Minibinder design against a PilZ domain-containing protein

The binder covers a largely hydrophobic surface on a PilZ domain-containing protein from a Gammaproteobacteria bacterium. This surface takes in the target's C-terminal helix, neighbouring strands bearing tryptophans and glutamates, and a loop near the N-terminus. The binder is a 65-residue miniprotein with three helices.

Target sequence: MIERRLSPRYPLDWPLDVRAPTGLAFDAQLTDISATGIGFLTSHTAVQGLAQGGGLLTPGDRVSVEWRVRTGDVLAESLEMECRVRHVRRIARDRFHVGALFIDPDAEQGPLIERLLARADNM

Starting binder: PSIEDLSFEELEEIAMEIAREAGESPERMRRFLEALAKSGGNPEAILILLLLFARQQARRRRRRQ

Predicted starting complex, target first:
């Protein structure tokens, strides 16, 4: 039973706001996150857009993804992630899974995470 | 040492290290961690989000004078 190594192991069901440079904005739900990127689900309506301004997400598109952190009933902080779409896969009639890679000008996330975990291990 | 096996106390210790490295308020980092834990994410996801948060805050401080 060694089928681990699939990127996401635990579903995340966190609401996201996704925005494209074209002005397209839509709701999504974060389904997975890794050191290199995220996966999220969105509806065909949100991805296909409205007749007047909609468009499909395609590989290579940049998106800004925002998760809002709530403290009680007050929106206290937000986390913004700039990403580039890697894939868009239809998983149902009106459901799409989007995989996206972080665009991070300040460096890779994975090696730093590994170093932080190594430090915790020495505690 | 598996990431999936980290306790909340261990995650808090790592969060405090991230805050120190990034120059972020321990109080803000603790509040963010509490919000993440309330959401029920796995430890790996929480660590990634803590790091992203700390770096975002560091960038905001560099822009402020």
């Amino acid at each position: 039973m060694i089928e681990r190594r699939l990127s996401p192991r635990y579903p995340l069901d966190w609401p996201l706001d996704v925005r494209a440079p074209t002005g397209l904005a839509f709701d999504a739900q974060l389904t997975d996150i890794s050191a290199t990127g995220i996966g999220f689900l969105t509806s065909h309506t949100a991805v296909q857009g409205l007749a007047q301004g909609g468009g499909l997400l395609t590989p290579g598109d940049r998106v800004s993804v925002e998760w809002r952190v709530r403290t009680g009933d007050v929106l206290a902080e937000s986390l913004e992630m700039e990403c580039r779409v890697r894939h868009v896969r239809r998983i149902a009639r009106d459901r799409f899974h989007v995989g996206a890679l972080f665009i991070d000008p300040d460096a890779e996330q994975g090696p730093l995470i590994e170093r932080l975990l190594a430090r915790a291990d020495n505690m | 040492p598996s990431i999936e096996d980290l306790s909340f106390e261990e995650l808090e210790e790592i969060a405090m290290e991230i805050a120190r490295e990034a120059g972020e308020s321990p109080e803000r980092m603790r509040r963010f961690l509490e919000a993440l834990a309330k959401s029920g994410g796995n430890p790996e996801a929480i660590l990634i989000l803590l790091l992203l948060f700390a770096r975002q805050q560091a960038r905001r401080r560099r822009r402020r004078q």

Each trial makes one replacement in the template, meaning the best design so far, and is compared with it. All structures and outcomes here are predictions from a structural model, plausible but untested by experiment.

Trial 1. Ile18 to Ala shortens a side chain in the binder's first helix that rests against target Leu116. The variant underperforms in silico, and the template keeps Ile18. The model cannot place this binder on the target with confidence, so there are no new contacts to interpret. The isoleucine probably supplies hydrophobic bulk that seats the first helix against the target, which a lone methyl group cannot provide.

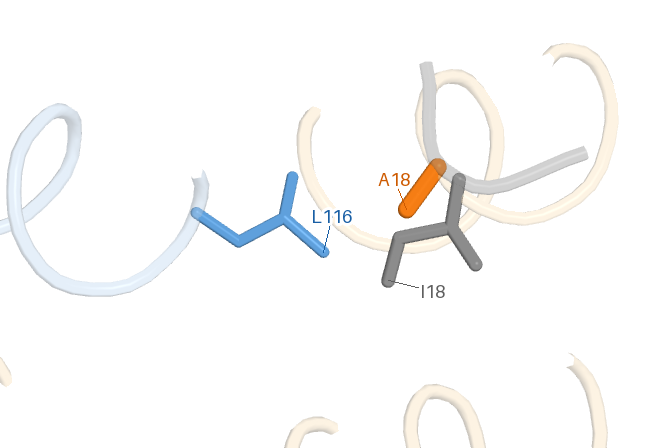
Binder Ile18 to Ala beside target Leu116, with the old side chain in gray, the new one in orange and the target in blue. Throughout, dashed lines are the polar contacts of just the one model drawn; the text follows the consensus of the predictions, so the two can differ.

Trial 2. Glu13 to Gln removes a charge from the binder's first helix, where the glutamate touches target Met123. The ranking is essentially unchanged, and Glu13 stays. Glutamine makes the same contact, while binder Arg60 gains a salt bridge to target Glu80. The contact with methionine does not appear to depend on a negative charge.

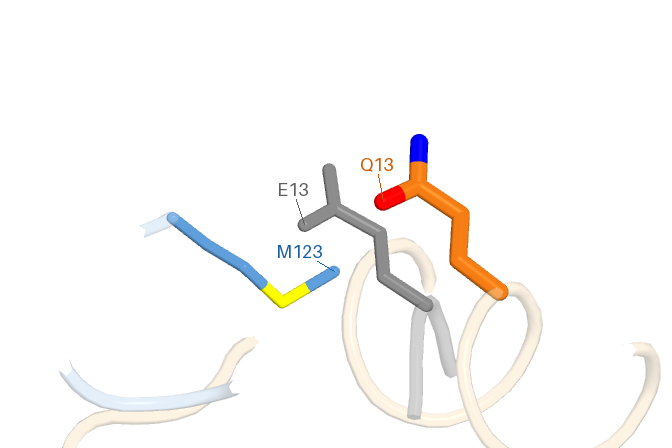
Binder Glu13 to Gln, with target Met123.

Trial 3. Arg60 to Gln alters a residue late in the binder's third helix that only grazes target Ser78. The variant comes out about level with the template and is not kept. Gln60 has no consistent partner on the target, and a salt bridge appears between binder Arg31 and target Glu77. Position 60 seems too peripheral for this replacement to matter.

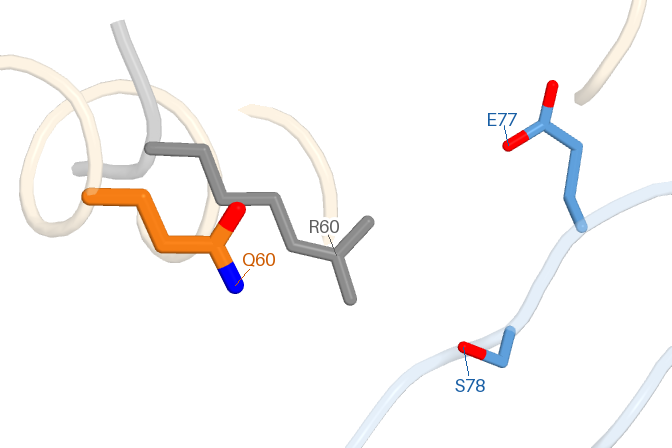
Binder Arg60 to Gln, with target Glu77 and Ser78.

Trial 4. Glu4 to Gln neutralizes a residue in the binder's N-terminal loop that has no lasting contact with the target. The prediction is much the same, so the template stands. Glutamine also stays uninvolved, which probably explains the result. Contacts gained elsewhere, including a hydrogen bond from binder Glu44 to target Tyr10, bring no evident advantage.

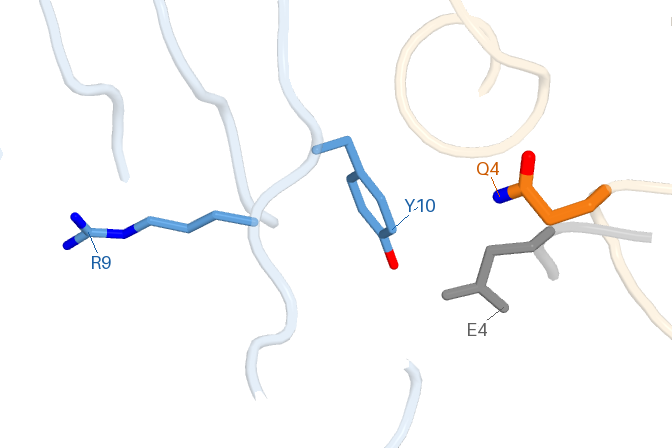
Binder Glu4 to Gln, with target Arg9 and Tyr10.

Trial 5. Arg55 to Lys exchanges one positive side chain for another in the binder's third helix, where the arginine lies against target Asp106. The two designs rank about equally, and Arg55 remains. Lysine forms a salt bridge with target Asp104 instead. This stretch of the target is acidic, so either long, flexible cation can plausibly find a partner.

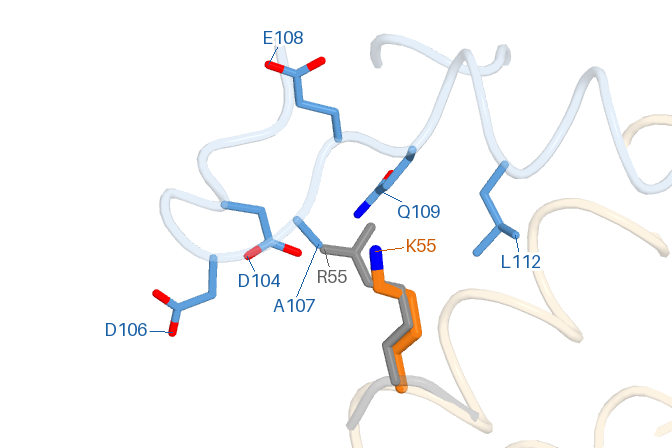
Binder Arg55 to Lys, with target residues including Asp104, Asp106, Glu108 and Gln109.

Trial 6. Glu13 to Asp keeps the charge but shortens the binder side chain that meets target Met123. It is expected neither to help nor to hurt, and is not carried forward. Aspartate only just reaches the methionine. Elsewhere, binder Arg55 gains contact with target Gln109, and binder Ile48 loses target Ile113. Together with trial 2, this suggests that neither charge nor full reach is critical at position 13.

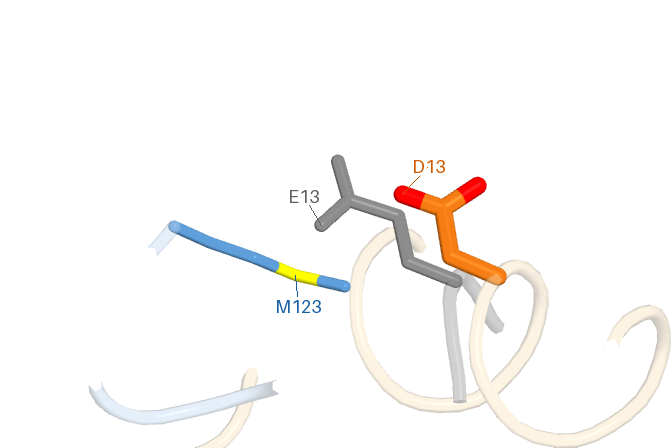
Binder Glu13 to Asp, with target Met123.

Trial 7. Ser39 to Gln lengthens a residue in the binder's second helix that touches target Trp14 and shares a backbone hydrogen bond with it. The variant outperforms the template in silico and takes its place. The hydrogen bond is gone, but Gln39 lies against both Trp14 and Trp67 of the target. The longer side chain probably covers these aromatic rings better while leaving its polar tip accessible to water. More distant changes may contribute: binder Ile3 gains a backbone hydrogen bond to target Asp121, and binder Glu44 and Leu47 reach target Leu117 and Leu116, respectively.

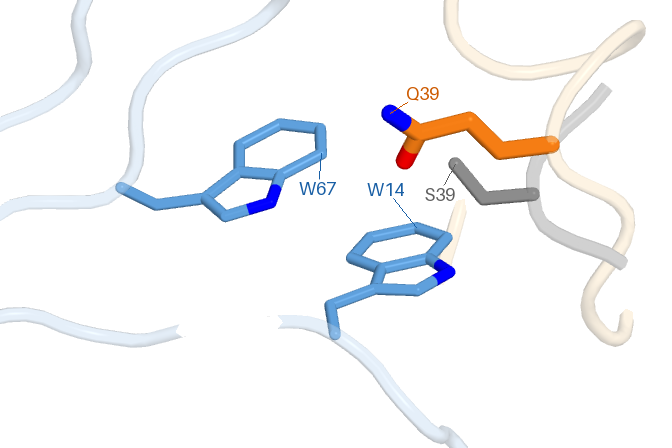
Binder Ser39 to Gln, with target Trp14 and Trp67.

Trial 8. Ala45 to Pro changes a small residue early in the binder's third helix that sits against target Leu12. The design ranks lower, and Ala45 is retained. Proline keeps that contact and adds target Ile33, while binder Leu47 loses target Leu116. The contacts alone do not explain the drop. Proline has a rigid ring and no backbone amide hydrogen, so it may disturb how this helix begins.

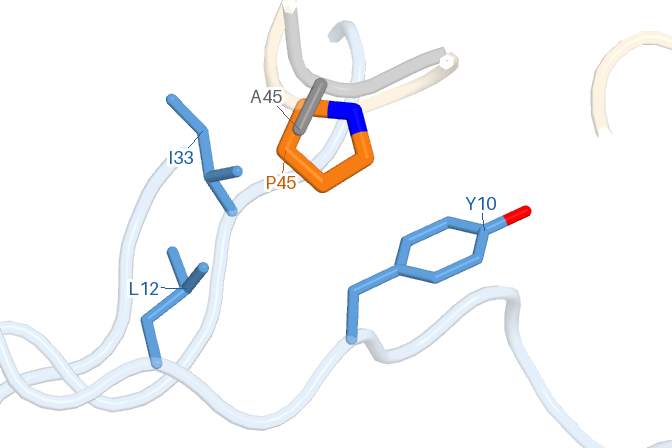
Binder Ala45 to Pro, with target Tyr10, Leu12 and Ile33.

Trial 9. Leu36 to Thr puts a smaller, more polar residue in the binder's second helix, where leucine contacts target Trp14 and Trp67. The variant comes out behind in the prediction and is set aside. Threonine reaches only Trp67. Binder Ile3 also loses its hold on target Asp121, and binder Glu44 parts from target Leu117. Spanning the tryptophans from this position likely takes leucine's length and hydrophobic surface.

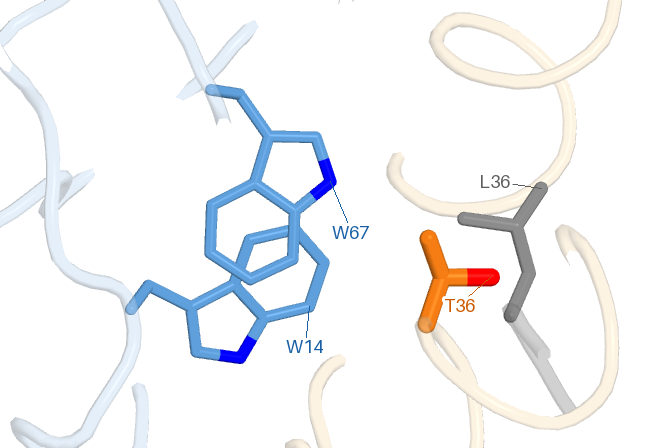
Binder Leu36 to Thr, with target Trp14 and Trp67.

Trial 10. Leu51 to Arg adds a charge to the binder's third helix, where leucine nestles among Leu112, Ile113 and Leu116 of the target helix. This replacement is expected to hurt, so Leu51 stays. Arginine touches target Gln109 and Leu112 but gives up Ile113 and Leu116, and binder Ile3 again separates from target Asp121. A charged group is costly to bury, which may be why the side chain leaves much of this hydrophobic patch.

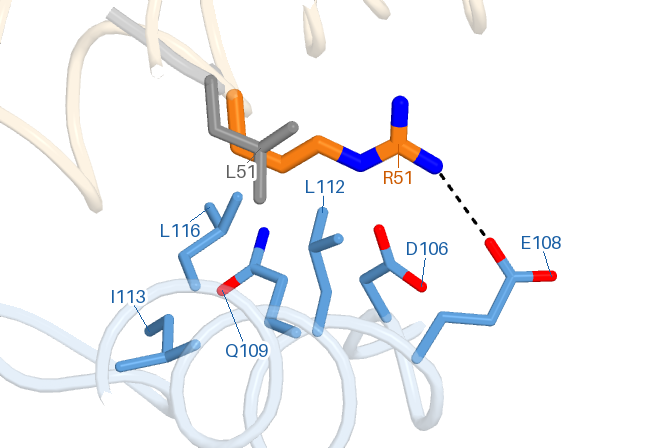
Binder Leu51 to Arg, with target residues including Gln109, Leu112, Ile113 and Leu116.

Trial 11. Pro1 to Ser replaces the binder's first residue, which lightly brushes target Asp121. The variant ranks far higher and becomes the template, now carrying both Ser1 and Gln39. Serine forms a hydrogen bond to the backbone of target Met123. Elsewhere, binder Arg55 gains target Gln109 and binder Leu47 loses target Leu116. A small, flexible, polar residue plausibly helps fasten the binder's N-terminus to the end of the target chain, though the hydrogen bond may not account for the whole gain.

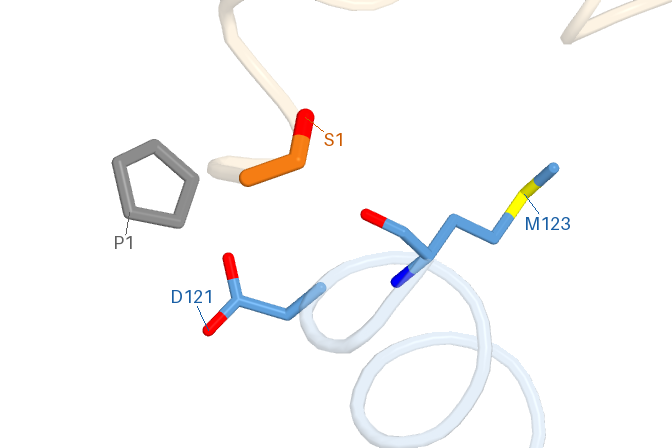
Binder Pro1 to Ser, with target Asp121 and Met123.

Trial 12. Leu51 to Val trims the binder side chain that meets target Leu112, Ile113 and Leu116. The result is roughly a tie, and the template is unchanged. Valine retains only Ile113. Among other shifts, binder Glu21 loses a salt bridge to target Arg119, and binder Asn42 gains a hydrogen bond to the backbone of target Pro11. Set beside trial 10, this suggests that hydrophobic character matters more than exact size at position 51.

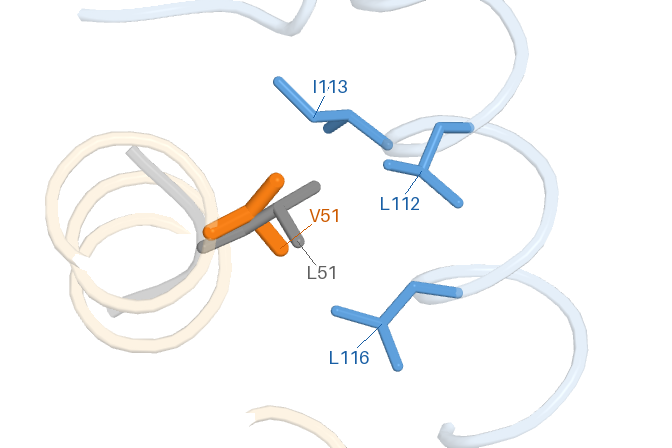
Binder Leu51 to Val, with target Leu112, Ile113 and Leu116.

Trial 13. Ala45 to Pro is now made in the template containing Ser1, where the binder's alanine still touches target Leu12. It underperforms by a wide margin in silico and is dropped. Proline contacts target Tyr10, Leu12 and Ile33, while packing is lost between binder Arg28 and target Glu77, and between binder Arg55 and target Gln109. As in trial 8, broader local contact accompanies a poorer result, possibly because the ring strains the backbone or shifts the helix.

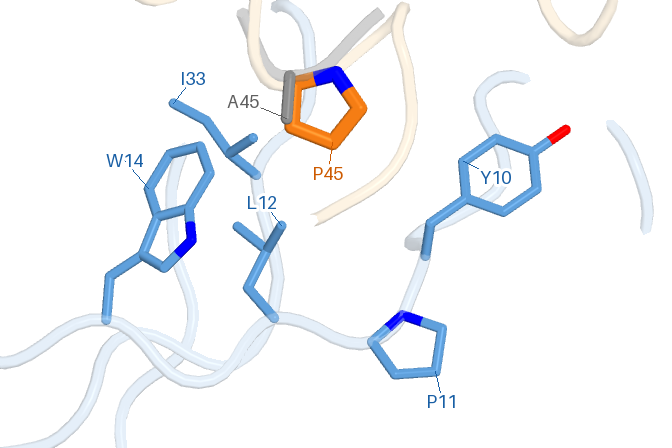
Binder Ala45 to Pro, with target Tyr10, Pro11, Leu12, Trp14 and Ile33.

Trial 14. Leu6 to Ser places a small polar residue in the binder's N-terminal loop, where leucine leans on target Met123. The variant comes out far behind in the prediction, and Leu6 is kept. Serine makes no stable contact with the target, and binder Ile3 loses target Ala120 and Asp121, including the backbone hydrogen bond. Binder Glu44 also ends up near the like charge of Asp121. Leucine probably holds the loop in place, and new salt bridges from binder Glu17 and Arg59 to target Arg119 and Asp104, respectively, do not compensate.

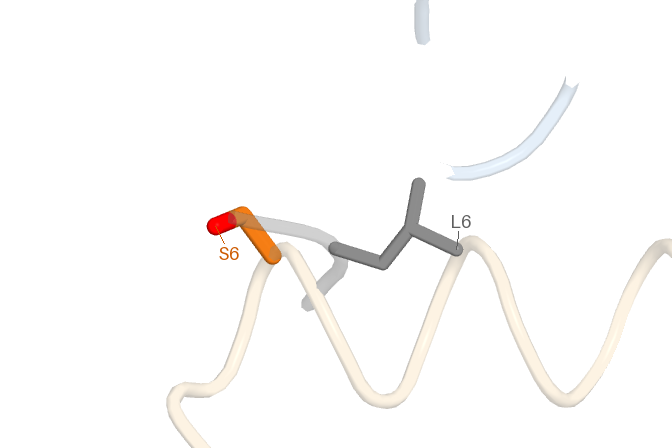
Binder Leu6 to Ser, with the old binder laid onto the new pose and no target residue near enough to draw.

Trial 15. Leu6 to Asn gives the same binder position, next to target Met123, a polar side chain closer to leucine in size. This design also ranks far lower and is not adopted. Asparagine finds no steady partner, binder Ile3 loses the same contacts, and binder Glu44 again approaches target Asp121. Since polar residues of different sizes behave alike, the missing property is most likely hydrophobicity.

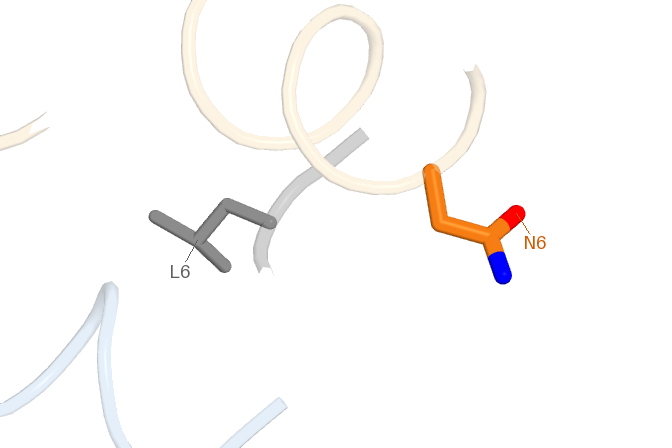
Binder Leu6 to Asn, with the old binder superimposed on the new pose and no target residue within drawing range.

Trial 16. Ile3 to Val shortens a binder loop residue that touches target Leu117, Ala120 and Asp121 and makes a backbone hydrogen bond to Asp121. The ranking hardly moves, and Ile3 stays. Valine loses Leu117 but preserves the rest. The backbone interaction and a branched hydrophobic side chain appear sufficient here.

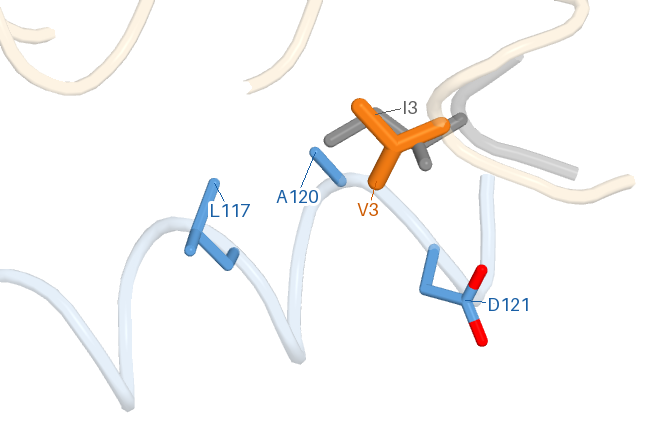
Binder Ile3 to Val, with target Leu117, Ala120 and Asp121.

The best design is the template from trial 11, which combines Ser39 to Gln with Pro1 to Ser. It ranks far higher than the starting binder, and its interface is predicted with confidence.

Final binder: SSIEDLSFEELEEIAMEIAREAGESPERMRRFLEALAKQGGNPEAILILLLLFARQQARRRRRRQ

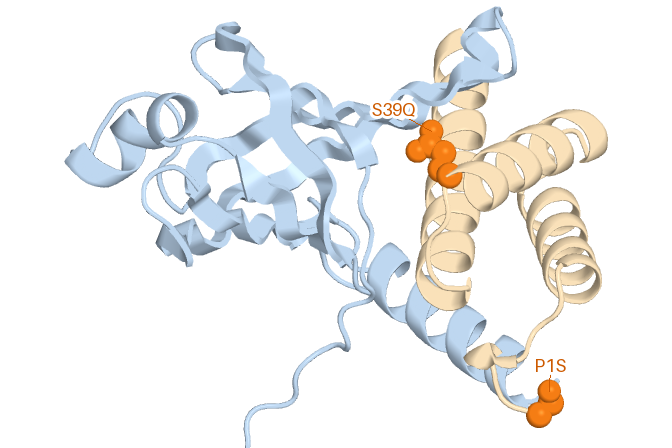
The final complex, with the target in pale blue, the binder in pale orange and the side chains of binder Ser1 and Gln39 as orange spheres.

The predictions favor a binder whose N-terminal loop grips the end of the target helix. That means serine at binder position 1 for hydrogen bonding, isoleucine or valine at position 3, and leucine at position 6 against target Met123. Along that helix, they favor hydrophobic bulk at binder position 18 and leucine or valine at position 51. Target Trp14 and Trp67 are best covered by binder Leu36 and Gln39, and target Leu12 by binder Ala45. Binder Phe32, Ile48, Leu49 and Leu52 add to the modelled hydrophobic interface, although no trial tests them.

The predictions disfavor polar residues at binder position 6, alanine at 18, threonine at 36, proline at 45 and arginine at 51. The polar exchanges tried at positions 4, 13, 55 and 60 make little difference, and extra salt bridges at the rim are not expected to make up for a lost hydrophobic anchor.